Researcher: What is the target?

Modeller: It is a STAS/SEC14 domain-containing protein from Bacillaceae, possibly just one domain of it. The site is mostly helical, with hydrophobic side chains set among charged ones.

Researcher: Here is the target sequence: MYQTRILEHQDIIDRLVSEIANSVFEEHPGLVELYGEKGRSQAMADLQKHFHFLQTAFRMQAPEIFTDHVKWLYNVLSSRRIDIRYVITGLSEMKKRVGQLPPVKESFYCSCISEAIHWLSESCPS

And here is the starting design, an 86-residue minibinder: MSERGRERERERERRRRDTPHLLGMLGRLAEYALRIQRETQALNAAAGRRGADPAAVRARPRELTEAFIDVLELFTEFSIELLRSQ

Backbone model:
Amino acid sequence: MYQTRILEHQDIIDRLVSEIANSVFEEHPGLVELYGEKGRSQAMADLQKHFHFLQTAFRMQAPEIFTDHVKWLYNVLSSRRIDIRYVITGLSEMKKRVGQLPPVKESFYCSCISEAIHWLSESCPS
Amino acid sequence: MSERGRERERERERRRRDTPHLLGMLGRLAEYALRIQRETQALNAAAGRRGADPAAVRARPRELTEAFIDVLELFTEFSIELLRSQ
Repeated sequence: MYQTRILEHQDIIDRLVSEIANSVFEEHPGLVELYGEKGRSQAMADLQKHFHFLQTAFRMQAPEIFTDHVKWLYNVLSSRRIDIRYVITGLSEMKKRVGQLPPVKESFYCSCISEAIHWLSESCPS
Repeated sequence: MSERGRERERERERRRRDTPHLLGMLGRLAEYALRIQRETQALNAAAGRRGADPAAVRARPRELTEAFIDVLELFTEFSIELLRSQ
């Protein structure tokens, strides 16, 4: 089975994912202790997945593909009683950095990410 | 309750916890597929008309199909993780 596995702008996205992961672990140092090296590698994989869902949503012009992904991630983490605040941090750091992509992608990605953060903020108990 | 009975009860709880999320995912996947079907039908209807872009008519259904396969793979991975987790 052959698929489009490579994200457009992959070199840029690889760098952003590394920077975002660093920020997430700096803000949430418990993730390192909880998951160790696997936790960082999983966080980077999840960030790549976020960008993959954004690209797919853009290609289909269907923002709900990304927001559905985030809702499903929240549901999994909530059912495991895992604090979702690091997901919000990751999305916020992504939003700060998508300006390095072409303007049409930046606009679309930023809108999707903002909707996801809004939904998470409304769904997370304080 | 025996250890085997406790394991069966935990499995039933995981299924009860996870079933609504799986049904939700299947529903969203069905909506994505229906969106692709509708767009493909519209492209097919436009294909014989003056002004149709032949490259878009050929390329767009392929692009949509590839994107949907990506979504299927991503959600399948997510579903497997959900079913195997506590």

How do they meet?

Modeller: Two binder helices lie against a surface that includes the target's F53, M60, I65 and W72. All structures and outcomes here are computed predictions, not laboratory measurements.

Researcher: Trial 1 is S85Q, in the binder's terminal loop, where serine hydrogen-bonds to the target's R80. What happens?

Modeller: It is predicted to be harmless but no help, so the starting design remains the current lead. Glutamine only grazes R80, suggesting that this hydrogen bond contributes little.

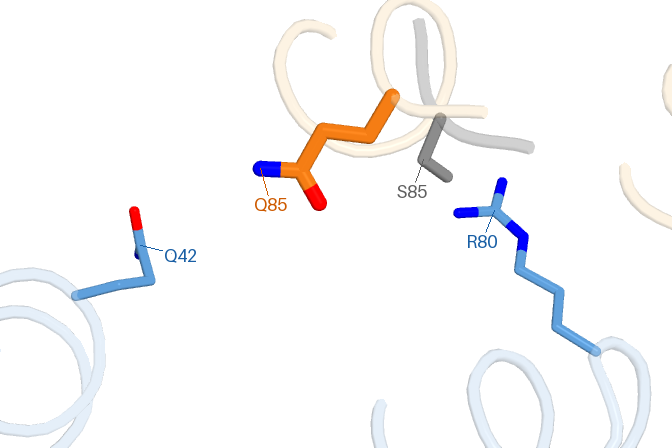
S85Q near target Q42 and R80, with the old binder overlaid on the new pose; close-ups show the old side chain in gray, the new in orange and target residues in blue. Dashes in these pictures mark polar contacts in a single prediction; the text follows the consensus of the predictions, so the two can differ.

Researcher: What about E81D? That glutamate, on the binder's second helix, has no consistent contact with the target.

Modeller: The variant ranks worse and cannot be placed reliably. The contacts don't explain this, though aspartate is generally less comfortable in a helix.

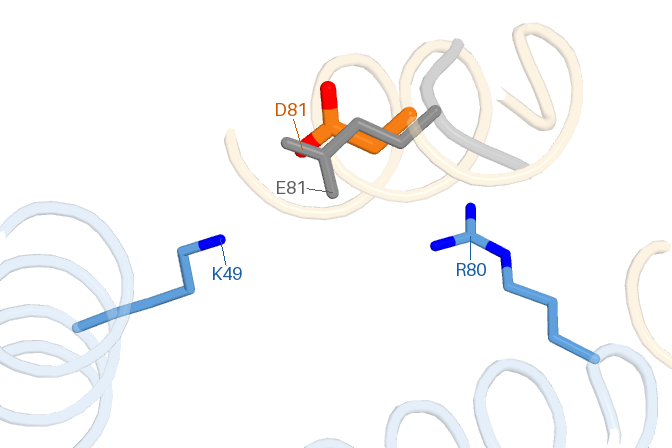
E81D overlaid on the earlier design's pose, with target K49 and R80.

Researcher: Next is F78Y, on the same helix. The phenylalanine rests against the target's W72 and V76.

Modeller: The modelled interaction is about as strong as before, and the substitution is not kept. Tyrosine touches target H69, W72 and L73 and hydrogen-bonds to H69. Gains may be offset by losses elsewhere, including the salt bridge from binder D70 to target R59.

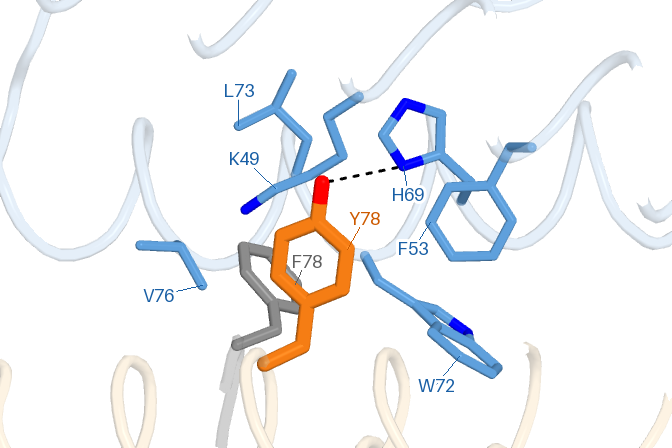
F78Y among target K49, F53, H69, W72, L73 and V76.

Researcher: And E81L, replacing that glutamate without a steady partner by a hydrophobic residue?

Modeller: It is expected to hurt, and the pose becomes uncertain. Leucine suits helices, so helix preference alone cannot cover both results here. Glutamate's length and charge together may matter.

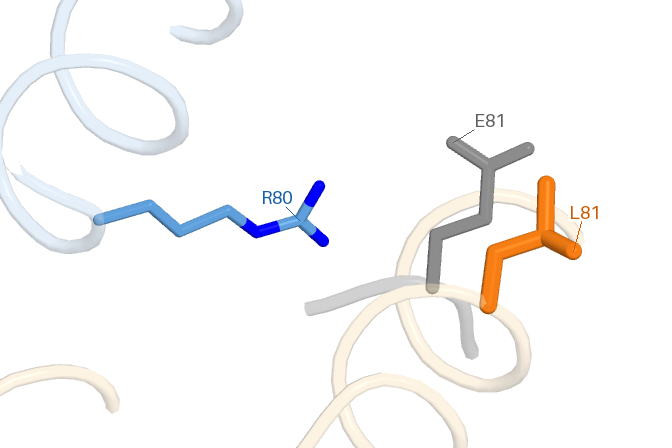
E81L overlaid on the earlier design's pose, with target R80.

Researcher: Trial 5 is Y32K, on the first helix. The tyrosine lies against target I65 and hydrogen-bonds to D68.

Modeller: This variant is far less likely to bind, by the model, and has no dependable pose. Lysine could in principle pair with D68, but it probably cannot replace a rigid ring that covers I65 while positioning a hydroxyl.

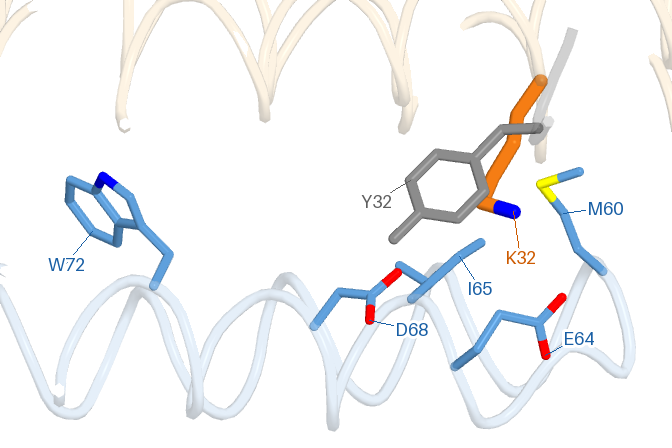
Y32K with target M60, E64, I65, D68 and W72.

Researcher: How does E77Q fare? This second-helix glutamate just brushes the target's K49.

Modeller: It ranks worse, with the binder's placement left in doubt. Glutamine keeps the size but removes the charge, so attraction to nearby basic residues may count even without close contact.

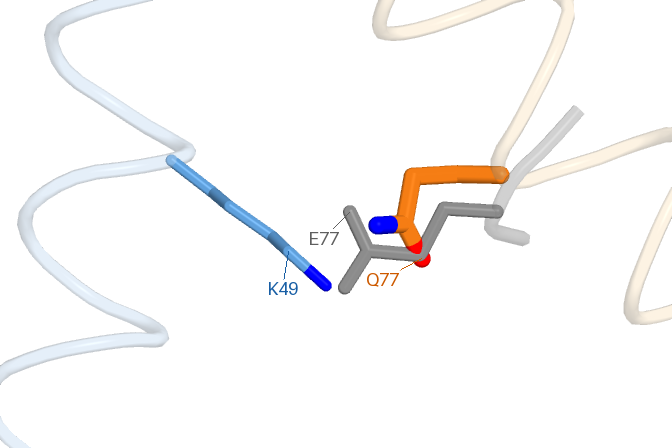
E77Q beside target K49.

Researcher: Then F75Q, also on the second helix, where the ring meets target F53 and W72?

Modeller: The modelled interaction gets weaker. Glutamine still touches F53 but not W72, and binder M25 also loses W72, while H21 and L82 gain contacts with it. A polar amide is probably a poor match for these aromatic neighbours.

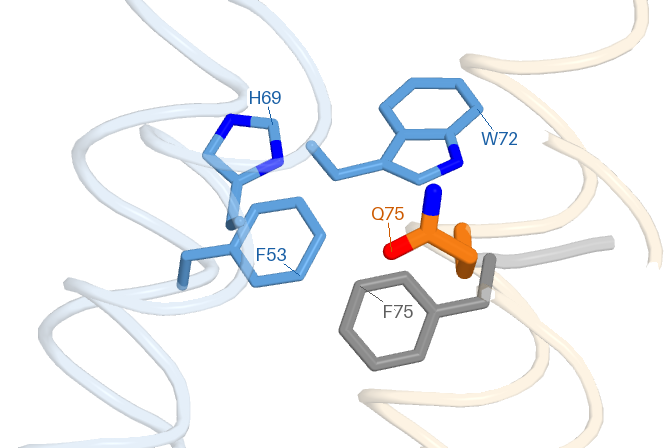
F75Q with target F53, H69 and W72.

Researcher: Trial 8 is A67L. The alanine, on the second helix, sits against target M60.

Modeller: It is predicted to be harmful. Leucine touches both R59 and M60, but the pose shifts. Binder R35 loses target Q61 and A62, and binder R60 loses its hydrogen bond to the R59 backbone. There seems to be too little room for the larger side chain.

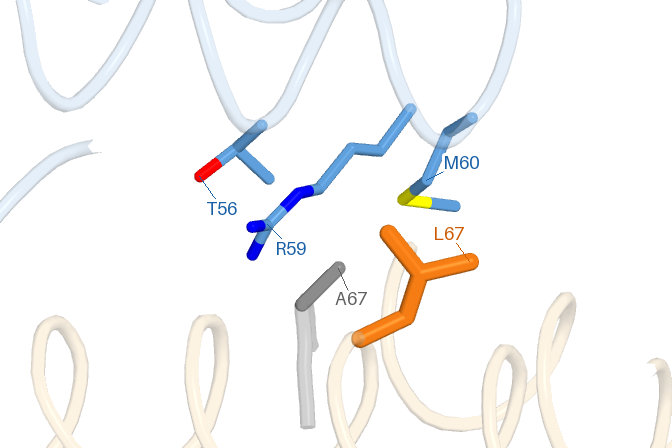
A67L with target T56, R59 and M60.

Researcher: What does L82I do? The leucine, near the end of the second helix, contacts target V76.

Modeller: It ranks better and becomes the current lead. Isoleucine keeps V76, and its backbone hydrogen-bonds to target R80. Binder E73 now touches target R5, while F75 loses W72. The different branching may seat the helix more favorably.

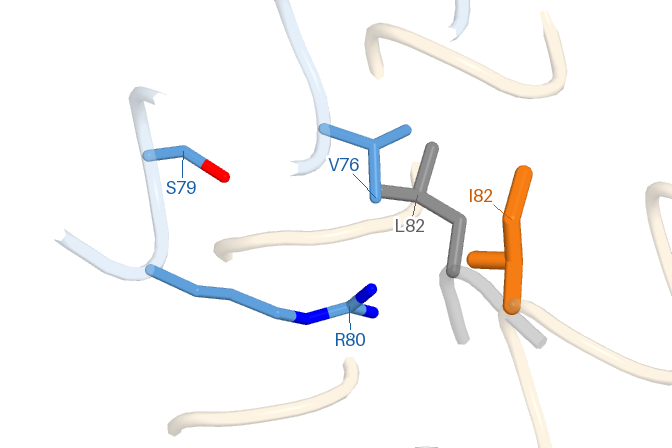
L82I with target V76, S79 and R80.

Researcher: With I82 in place, what about Y32K again? The tyrosine still contacts target I65 and D68.

Modeller: It is expected to hurt badly, again leaving no trustworthy pose. The repeat supports the idea that the ring and its hydroxyl anchor the first helix.

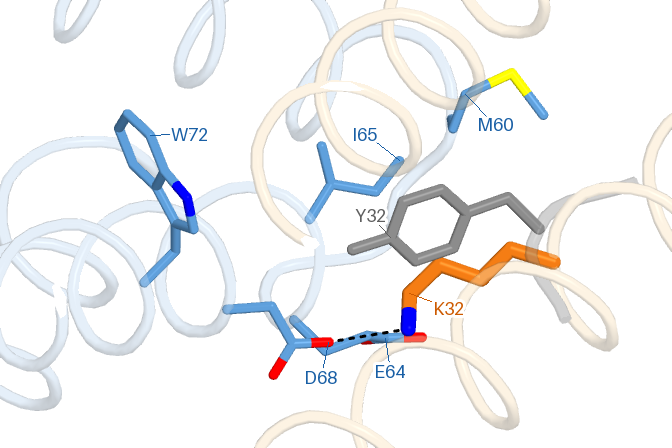
Y32K in the I82 design, with target M60, E64, I65, D68 and W72.

Researcher: Trial 11 is L74Y, on the second helix. The leucine nestles against target H52 and F53.

Modeller: The variant ranks far worse, and the model cannot settle on a placement. Tyrosine may be too bulky or too polar for a space that leucine fits.

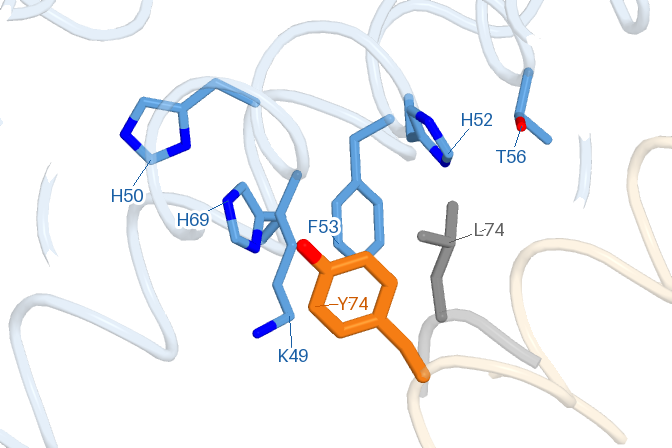
L74Y overlaid on the earlier design's pose, with target K49, H50, H52, F53, T56 and H69.

Researcher: And the neighbouring E73Q, where the glutamate touches target R5?

Modeller: The ranking is essentially unchanged, so glutamate stays. Glutamine hydrogen-bonds to target Y2 and R5, which suggests that a neutral polar group serves as well as a charge here.

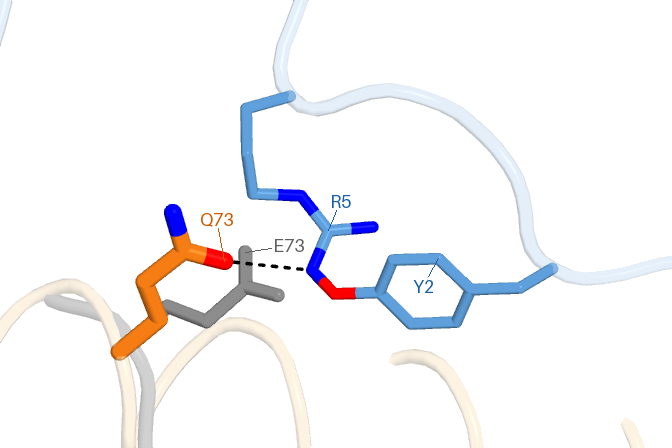
E73Q with target Y2 and R5.

Researcher: Next is F78V. In the current lead, the phenylalanine contacts target W72 and L73.

Modeller: The modelled interaction gets much weaker. Valine makes no lasting contact, binder R28 loses target W72, and R35 moves from Q61 and A62 to M60. A short hydrophobic side chain probably leaves a gap and offers no hydrogen bond in exchange.

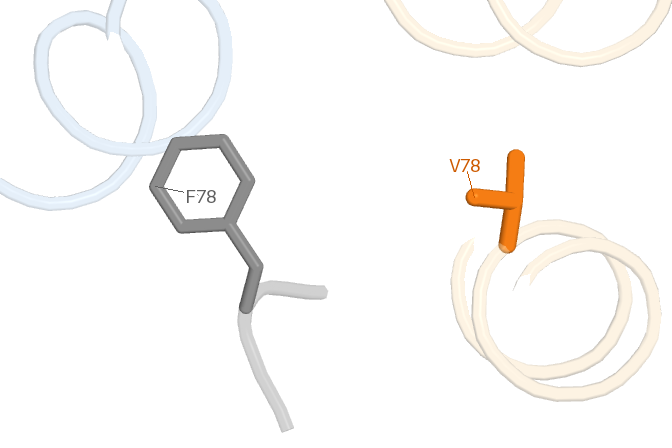
F78V, with the old binder overlaid on the new pose and no target residue near enough to draw.

Researcher: What about A67L in the I82 design, again replacing the alanine against target M60?

Modeller: It is predicted to be very harmful, this time without a reliable pose. Crowding where the helix approaches M60 would fit both attempts.

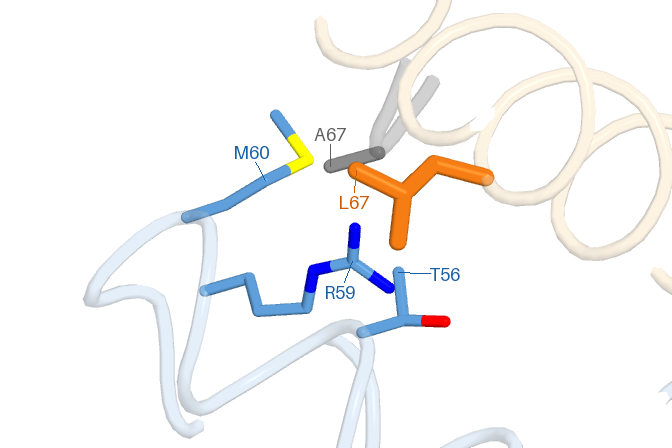
A67L in the I82 design, with target T56, R59 and M60.

Researcher: Trial 15 is F78N, exchanging the ring against target W72 and L73 for a small amide.

Modeller: The variant is far more likely to bind, by the model, and takes over as the current lead. Asparagine keeps contact with W72 and hydrogen-bonds to target K49 and H69. Binder H21 gains contact with W72, though I82 loses its hydrogen bond to R80. The amide probably satisfies polar partners that phenylalanine and valine cannot. Tyrosine reached H69 without benefit, so compactness or the bond to K49 may make the difference.

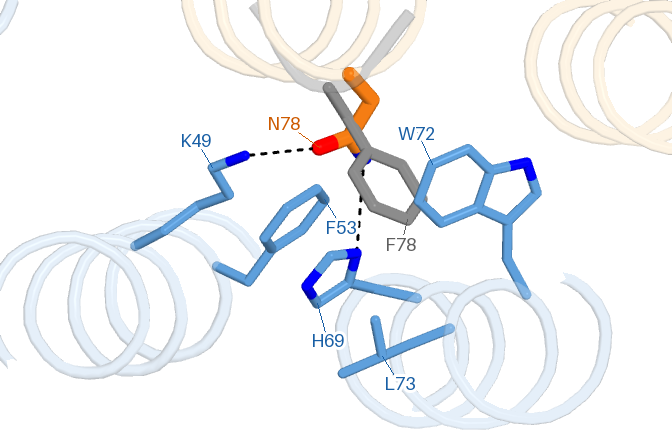
F78N with target K49, F53, H69, W72 and L73.

Researcher: And F75Y, with I82 and N78 in place? The phenylalanine now touches target F53.

Modeller: It ranks worse and is dropped. Tyrosine keeps F53, but binder E63 loses its salt bridge to target R59, and V71 loses T56. Together with the glutamine result, this suggests that the position disfavors polar groups.

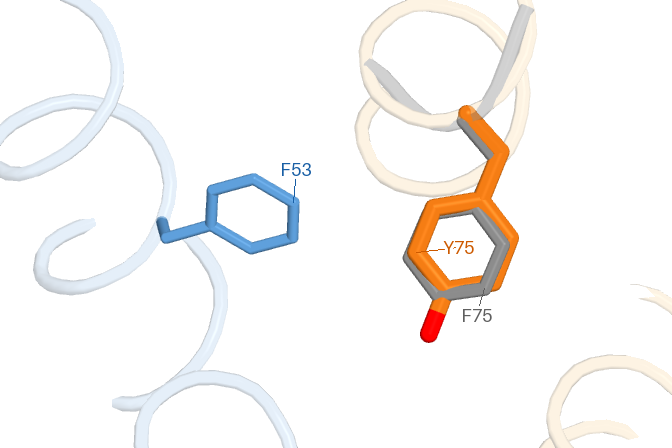
F75Y beside target F53.

Researcher: Which design comes out best?

Modeller: The one carrying L82I and F78N, which ranks far better than the start and has a confidently predicted interface: MSERGRERERERERRRRDTPHLLGMLGRLAEYALRIQRETQALNAAAGRRGADPAAVRARPRELTEAFIDVLELFTENSIEILRSQ

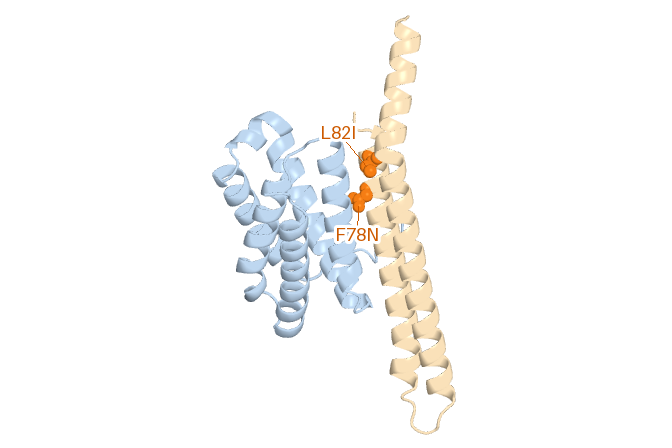
The final complex, with the target in pale blue, the binder in pale orange and the side chains that differ from the start as orange spheres.

Researcher: So what does this target want from a binder?

Modeller: The predictions favor a closely fitted hydrophobic core with well-placed polar groups. On the binder, that means tyrosine at 32 for target I65 and D68, a small residue at 67 against M60, leucine at 74 and phenylalanine at 75 against F53, and isoleucine at 82 against W72 and V76. Position 78 does best with a compact amide linking K49 and H69.

They also favor glutamates at 77 and 81, which in the final model form salt bridges with target R5 and K49, respectively. Positions 73 and 85 tolerate glutamine. The substitutions to avoid, by the model, are lysine at 32, added bulk at 67 or 74, polar groups at 75, valine at 78, glutamine at 77, and aspartate or leucine at 81.